User: The target is an anti-sigma factor antagonist from Clostridia, perhaps only one domain of it, and the binder is a nanobody.
Target sequence: MPVTIETNGSTMTARLSGELDHHHTQKLREEIDRSVQKERPARLALDFSGVEFMDSSGIGLVLGRYRMMQELNGKLVLRAMPPHIRRVMRVAGIGSLEIEEESCV
Starting nanobody: QVQLVESGGGLVQAGGSLRLSCAASGSISIIYLYGWYRQAPGKQRDFLAVIFRDGGTDYADSVKGRFTISRDNAKNTAYLQMNSLKVEDTAVYYCAALALASLSTIYWGQGTQVTVSS

Predicted starting complex, target first:
């Protein structure tokens, strides 16, 4: 699945879709990381509005981007999580990290 | 509809080991993931580890390398192997689960006490 990446001011948004599993996340990680290294945004937003499922690879994608943004003194934002994705994140411990959450209006 | 019962807690000396179990029962659907948490007196409930149905795991940095989560799907049971225990590990340990058929509810166990003496 291709990721759509756009930048507005100092915020880069990566729009994720479909299934975040072992088959799909490697290229997503590489594409996001390449864009962040090039643009060095103050905020990276991961948009989950199109995500239907995620397994442990999806959690790894979030955690890796969290650590990357900390190294850049930036912020990771989790945007527009469907309720079932939010519950997976909560049980997987994402809520214990200093990560901003934004809902879809 | 799903009940989680933790066991295996107790008193142990620093440097020791304990293995916790979390048995799921009731109207069992496939358990999508299990999590382990702990809460020390006066503190927030802290994440420790998660294991997904596919066997993927992740750990809090504070326990990585010392704790190992595992699961036995035939027994509907998750485990937390805790090695090199420290006094700071003293807490009530909780199991959580999210069932595949009902992703709308997080199930929690009632907790098991772990006390590490110096």
């Amino acid at each position: 699945m291709p990721v759509t990446i756009e930048t507005n001011g100092s915020t880069m948004t990566a729009r994720l879709s479909g299934e975040l599993d072992h088959h799909h996340t490697q290229k997503l990680r590489e594409e996001i990381d390449r864009s962040v290294q090039k643009e060095r945004p103050a905020r990276l937003a991961l948009d989950f509005s199109g995500v239907e499922f995620m397994d442990s690879s999806g959690i790894g994608l979030v955690l890796g981007r969290y650590r990357m943004m900390q190294e850049l003194n930036g912020k990771l934002v989790l945007r527009a999580m469907p309720p079932h994705i939010r519950r997976v994140m909560r049980v997987a411990g994402i809520g214990s990290l200093e990560i901003e959450e934004e809902s879809c209006v | 509809q799903v009940q989680l019962v933790e066991s295996g807690g107790g008193l142990v000396q620093a440097g020791g080991s304990l293995r916790l179990s979390c048995a799921a029962s009731g109207s069992i659907s496939i358990i999508y993931l299990y999590g382990w948490y702990r809460q020390a007196p006066g503190k927030q409930r802290d994440f420790l580890a998660v294991i997904f149905r596919d066997g993927g795991t992740d750990y809090a940095d504070s326990v990585k390398g010392r704790f190992t989560i595992s699961r036995d799907n035939a027994k509907n049971t998750a485990y937390l192997q805790m090695n090199s225990l420290k006094v700071e590990d003293t807490a009530v340990y909780y199991c959580a689960a999210l069932a595949l058929a009902s992703l709308s509810t997080i199930y929690w166990g009632q907790g098991t006490q772990v006390t590490v003496s110096s």
Which part of the target does the nanobody face?

Advisor: Mostly helical surface, including target S56, I59, G60, L63, R87, V88, R90, V91 and A92, plus loop residues F53, M54, D55 and G93. It mixes greasy patches with two arginines and an acidic D55. The nanobody meets it with all three CDRs and some framework; its numbers simply count along the chain. The structures are computed, and so are the outcomes: no binding measurement supports them, only prediction.

User: Step 1 makes two changes in CDR1, Y32N and L33R. How do they fare?

Advisor: The pair comes out behind in the prediction. In the start, binder Y32 lies against target F53 and V88 and its side chain hydrogen-bonds to the backbone of M54, while L33 rests on target V88 and V91. The variant has no pose the model trusts, so its new contacts can't be read. A likely reason is that the polar N32 and charged R33 suit these greasy neighbors poorly, though the pair can't be separated. The start remains the running best.

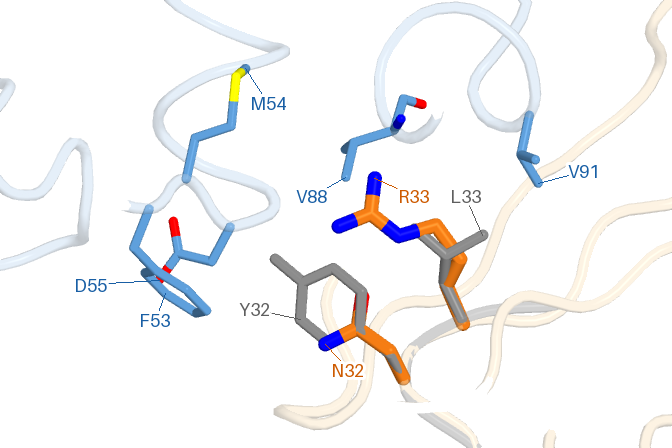
Y32N and L33R, laid onto the earlier pose, near target F53, M54, D55, V88 and V91; old side chains are gray, new ones orange and target residues blue. Each close-up shows one of several predicted models, with close polar atoms joined by dashes; some don't hold up in repeat predictions, and the text doesn't count them.

User: Step 2 tries Y32V alone on the start. What changes?

Advisor: The prediction hardly moves, and the start stays the running best. V32 keeps no steady contact with the target, losing both the packing on F53 and V88 and the hydrogen bond to M54's backbone. The contacts don't show what makes up for that loss.

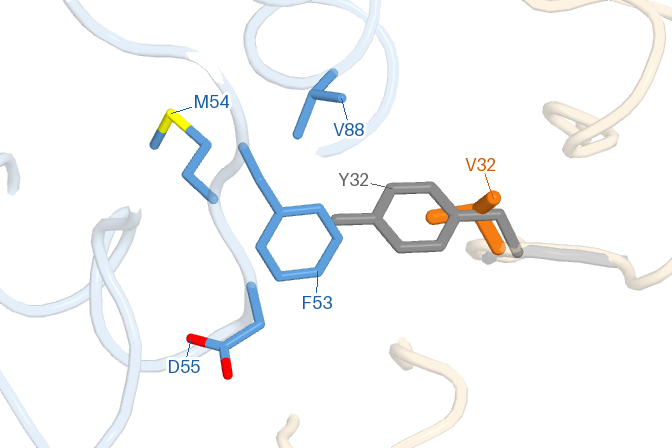
Y32V beside target F53, M54, D55 and V88.

User: Step 3 makes both CDR1 residues aliphatic, with Y32L and L33A. And this pair?

Advisor: It falls behind the running best, which stays unchanged. Again the model offers no reliable pose. A33 is much smaller than L33, so it probably fills less of the space by target V88 and V91, but L32 changes at the same time and the blame can't be assigned.

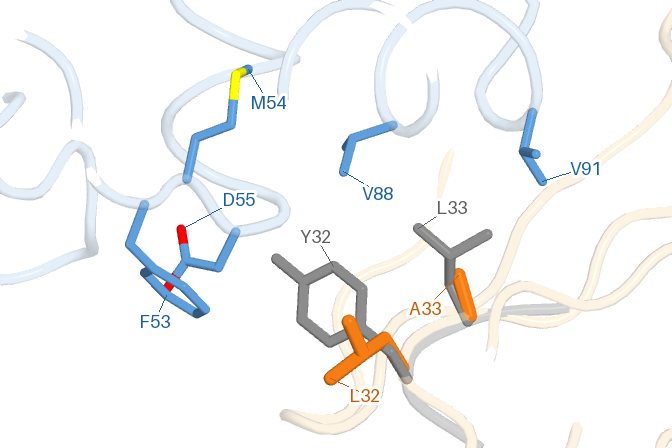
Y32L and L33A, laid onto the earlier pose, near target F53, M54, D55, V88 and V91.

User: Step 4 puts glycine at two places, D54G in CDR2 and L98G in CDR3. D54 sits near the target's own D55, so what happens?

Advisor: The modelled interface deteriorates, and the start is kept. D54G removes a like charge near target D55, but L98G also removes a side chain that packs on target R87 and V88. Losing that greasy contact may matter, yet without a dependable pose, or either change alone, this remains a guess.

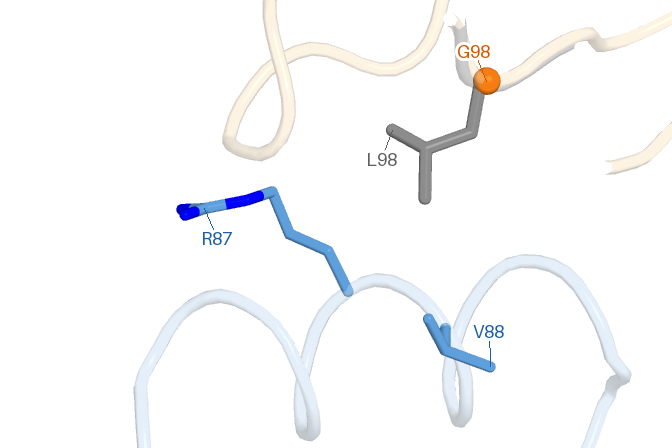
L98G, laid onto the earlier pose, beside target R87 and V88.

User: Step 5 trims one CDR3 side chain, L103V. L103 packs on target H84, and its backbone hydrogen-bonds to R87. Does the trim matter?

Advisor: Yes, the modelled interface improves, and L103V is carried into the running best. The backbone hydrogen bond to target R87 survives, while the packing on H84 disappears. The listed contacts therefore show a loss, not the source of the gain.

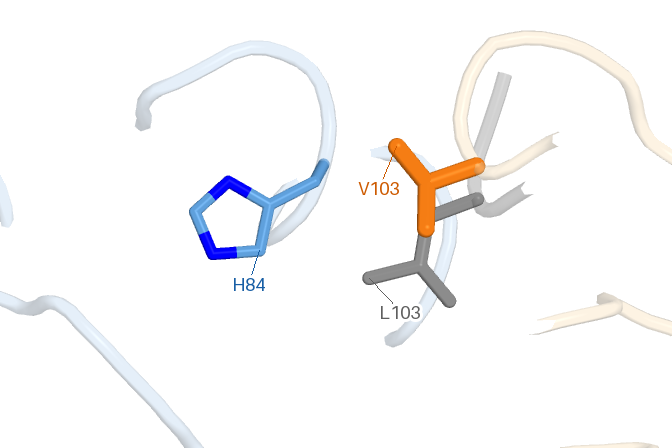
L103V beside target H84.

User: Step 6 goes polar at the same position, V103Q. What does that do?

Advisor: Nothing clear: it comes out level with the running best, which keeps V103. Q103 has no steady contact with the target, and even the backbone hydrogen bond to R87 is gone. Why this costs so little isn't visible in the contacts.

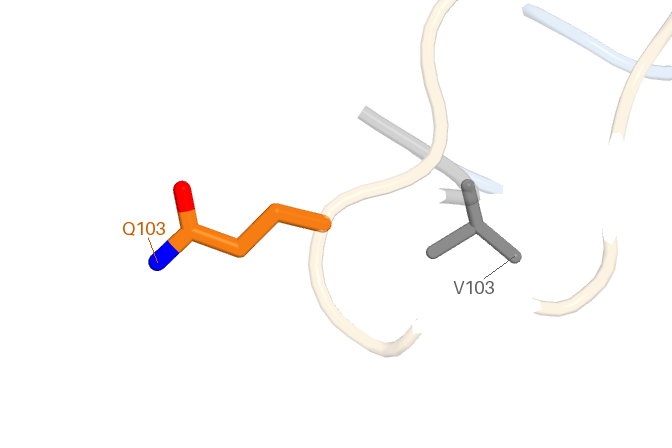
V103Q, with the old binder laid onto the new pose; no target residue is close enough to be drawn.

User: Step 7 swaps greasy residues for greasy ones in CDR3, V103I and I106L. How does the pair do?

Advisor: It drops far behind in the prediction and isn't kept. In the running best, I106 packs on target R87, R90 and V91, and V103 gives the backbone hydrogen bond to R87. The variant has no trusted pose. Both swaps preserve greasy character, so polarity can't explain the fall; side-chain shape might, but the pair hides which change matters.

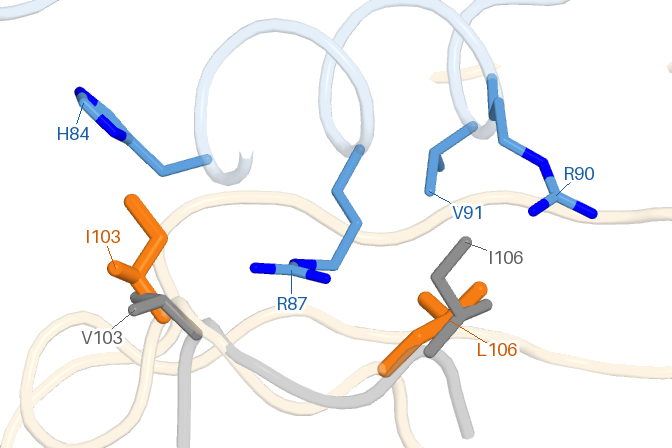
V103I and I106L near target H84, R87, R90 and V91.

User: Step 8 enlarges a CDR2 residue, V50Y. V50 touches target A92. Does more surface help?

Advisor: No, the larger residue comes out behind, and V50 stays. Y50 still packs on target A92 and adds I59, while binder L33 gains V88. More contacts accompany a poorer prediction here, perhaps because the bulky ring is hard to accommodate.

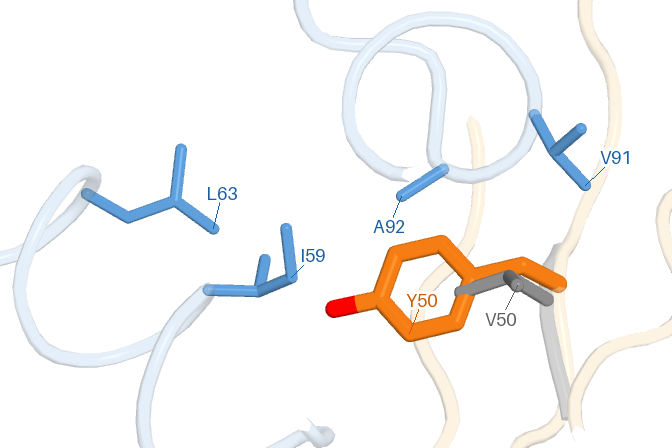
V50Y beside target I59, L63, V91 and A92.

User: Step 9 returns to CDR1 with L33Y alone. L33 now packs on target V91. What is the result?

Advisor: The modelled interface deteriorates badly, so L33 is retained. No confident placement emerges for Y33. Tyrosine is larger than leucine and carries a polar hydroxyl, either of which may sit poorly beside greasy V91.

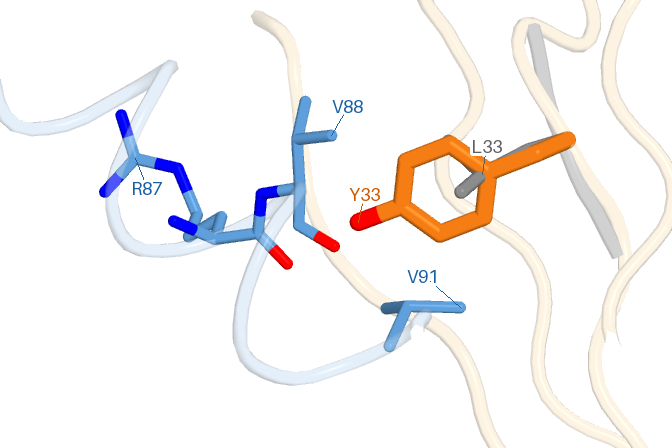
L33Y, laid onto the earlier pose, beside target R87, V88 and V91.

User: Step 10 changes two CDR2 residues, V50P and F52L. What do they do?

Advisor: Together they fall far behind, and neither is carried forward. F52 spans target D55, S56, I59 and V88, while V50 packs on A92. L52 lacks the aromatic ring and P50 is a rigid residue, so either could do harm, but the variant's pose is too uncertain to say which.

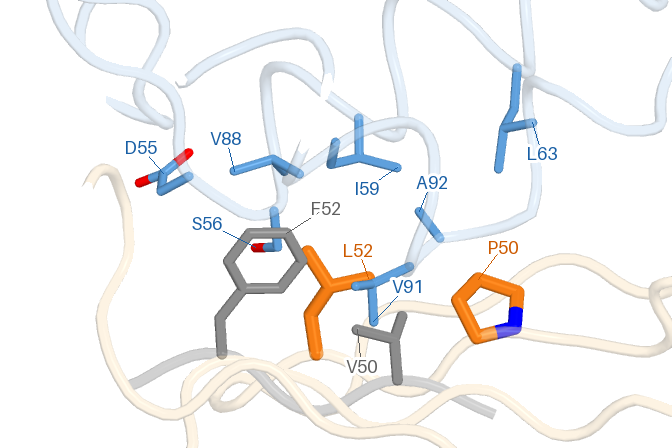
V50P and F52L near target D55, S56, I59, L63, V88, V91 and A92.

User: Step 11 replaces an acidic residue at the edge of CDR2, D58F. D58 only grazes target L63. How does F58 compare?

Advisor: It comes out far ahead in the prediction, and D58F joins the running best. F58 packs on target S56, I59, G60 and L63. Nearby, binder F52 adds A92, and D54's side chain gains a hydrogen bond to S56's backbone. The likely reason is that a large aromatic ring suits this partly greasy surface better than a charged side chain.

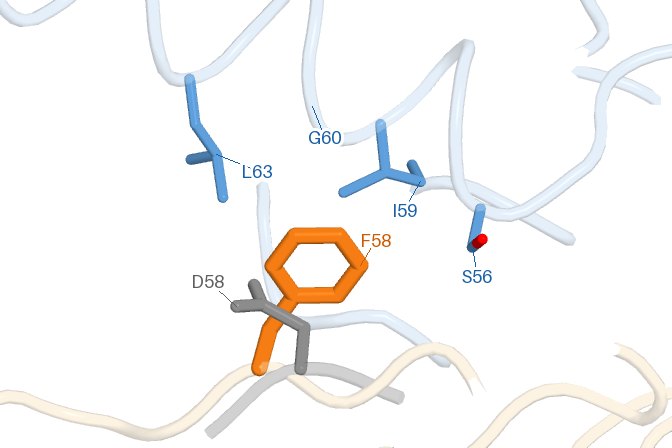
D58F beside target S56, I59, G60 and L63.

User: Step 12 adds two acids in CDR3, T105E and I106E, close to the target's arginines. Do they pay off?

Advisor: The prediction stays about where it was, so neither is adopted. E106 forms a salt bridge with target R90 and still packs on V91, but the packing on R87 goes. E105 only grazes R87, as T105 does. Elsewhere, binder L98 gains V91 and S104's backbone hydrogen-bonds to R87. The new charge pairing may simply offset the lost greasy contact.

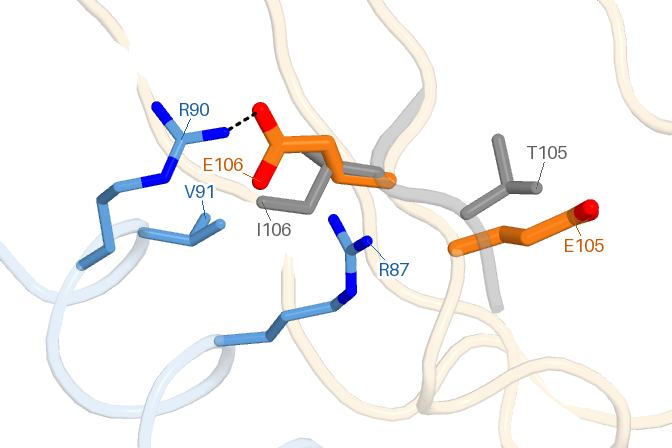
T105E and I106E near target R87, R90 and V91.

User: Step 13 pairs Y32L in CDR1 with V103L in CDR3, which restores the starting residue at 103. Where does that land?

Advisor: Ahead of the running best, so both changes are carried forward. L32 keeps its packing on target F53 but loses V88 and the tyrosine's hydrogen bonds to the backbone of M54 and D55. L103 regains H84 and keeps the backbone hydrogen bond to R87, while binder L98 adds V91. The greasy contacts on H84 and V91 may help, but the gain belongs to the pair.

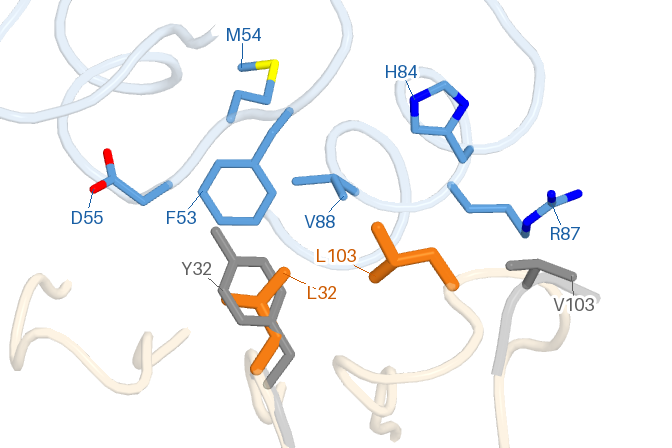
Y32L and V103L near target F53, M54, D55, H84, R87 and V88.

User: Step 14 removes greasy CDR3 surface with L98G and L100Q. What follows?

Advisor: The modelled interface deteriorates, and both leucines stay. L98 packs on target R87, V88 and V91, and L100 on F53; G98 and Q100 merely brush R87. L32 also loses F53. Binder L33 gains V88, V50 gains V91, and A99's backbone hydrogen-bonds to R87, but these don't compensate. Lost greasy packing is the likely reason, with the two changes' shares unknown.

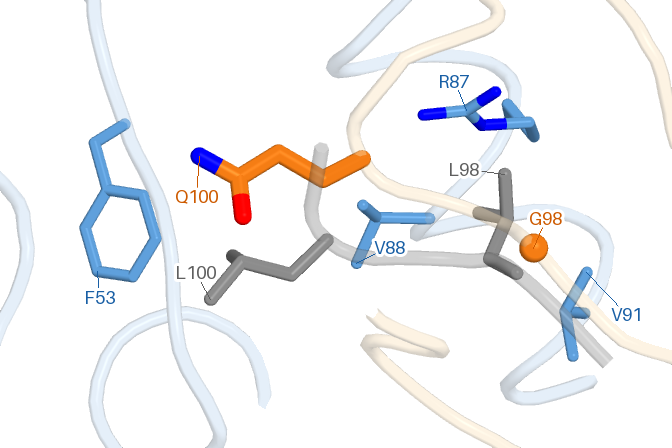
L98G and L100Q near target F53, R87, V88 and V91.

User: Step 15 is a subtle one, L32I. Does the shape of the side chain matter?

Advisor: Apparently so: isoleucine comes out behind, and L32 remains. The two are equally greasy, but I32 has no steady contact with the target, whereas L32 packs on F53. The different branching probably costs that contact.

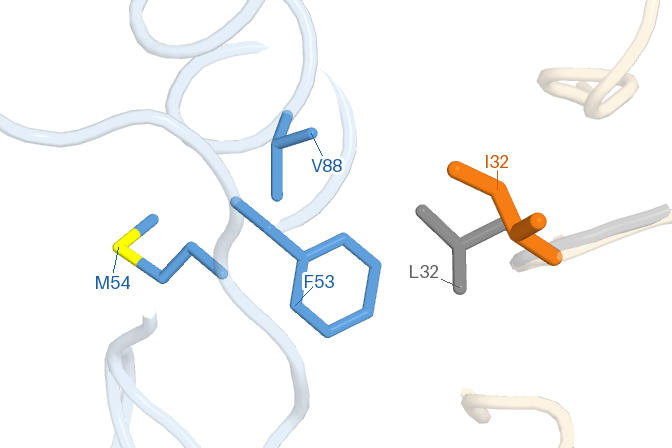
L32I beside target F53, M54 and V88.

User: Step 16 enlarges the central CDR2 aromatic, F52W. What does the bigger ring system do?

Advisor: It sends the prediction far behind, so F52 stays. W52 adds target M54 but gives up A92. Around it, D54 loses its hydrogen bond to S56's backbone, and F58 loses its packing on S56 and I59. The extra bulk seems to disturb its neighbors.

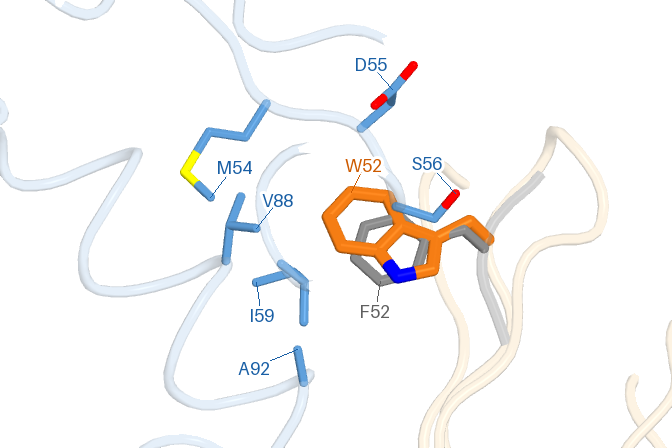
F52W near target M54, D55, S56, I59, V88 and A92.

User: Step 17 reverses a charge with D54R, facing target D55. Does an opposite charge help?

Advisor: No, it comes out behind, and D54 is kept. D54 does sit near a like charge, but it also hydrogen-bonds to S56, both side chain and backbone. R54 loses those bonds and only grazes target H22. Losing them probably outweighs any relief from repulsion.

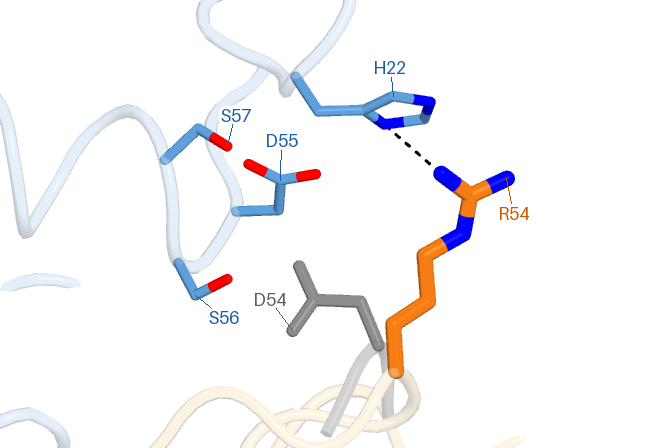
D54R near target H22, D55, S56 and S57.

User: Which design is best overall?

Advisor: The one standing after step 13, predicted to be far ahead of the start. It differs from the start only by Y32L and D58F, since position 103 is back to leucine.
Final nanobody: QVQLVESGGGLVQAGGSLRLSCAASGSISIILLYGWYRQAPGKQRDFLAVIFRDGGTFYADSVKGRFTISRDNAKNTAYLQMNSLKVEDTAVYYCAALALASLSTIYWGQGTQVTVSS

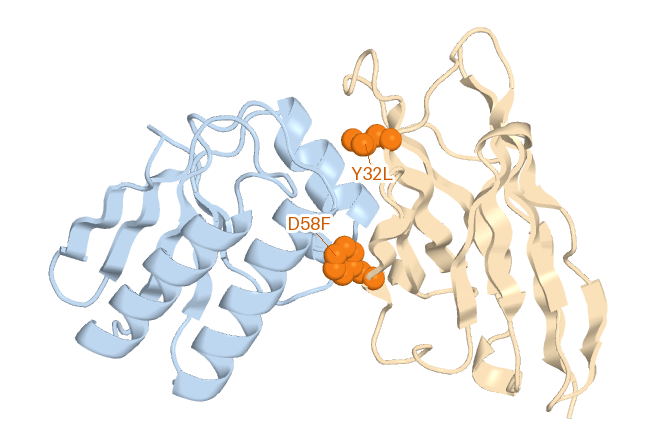
The whole final complex, target pale blue and binder pale orange, with the side chains that differ from the start, L32 and F58, as orange spheres.

User: So what does this target want from a binder?

Advisor: The predictions favor a greasy, well-fitted surface with a few polar anchors. The clearest lesson is at 58, where an aromatic ring over target S56, I59, G60 and L63 far outdoes an acid. At 52, phenylalanine is favored and tryptophan is too much; leucine fails only alongside V50P. Position 50 favors a small valine by A92 over tyrosine.

At 33, leucine is favored near V91, and tyrosine is a large step back; arginine and alanine also fall behind, but in pairs. At 32, leucine reaches F53 and isoleucine doesn't, though leucine's own gain is never isolated, and valine matches tyrosine in the start. D54 is worth keeping for its bonds to S56, despite nearby D55.

In CDR3, leucines at 98 and 100 look useful against R87, V88, V91 and F53, although they are only ever changed in pairs. Isoleucine at 106 suits R87, R90 and V91; glutamate there holds level, with T105E alongside. Position 103 stays unsettled: valine beats leucine in the start, glutamine matches valine, and leucine returns in a winning pair. Framework Y37 and F47 also touch the target but are never tested. What to avoid, then, is extra bulk at 33, 50 or 52, giving up D54's hydrogen bonds, and stripping greasy side chains from CDR3.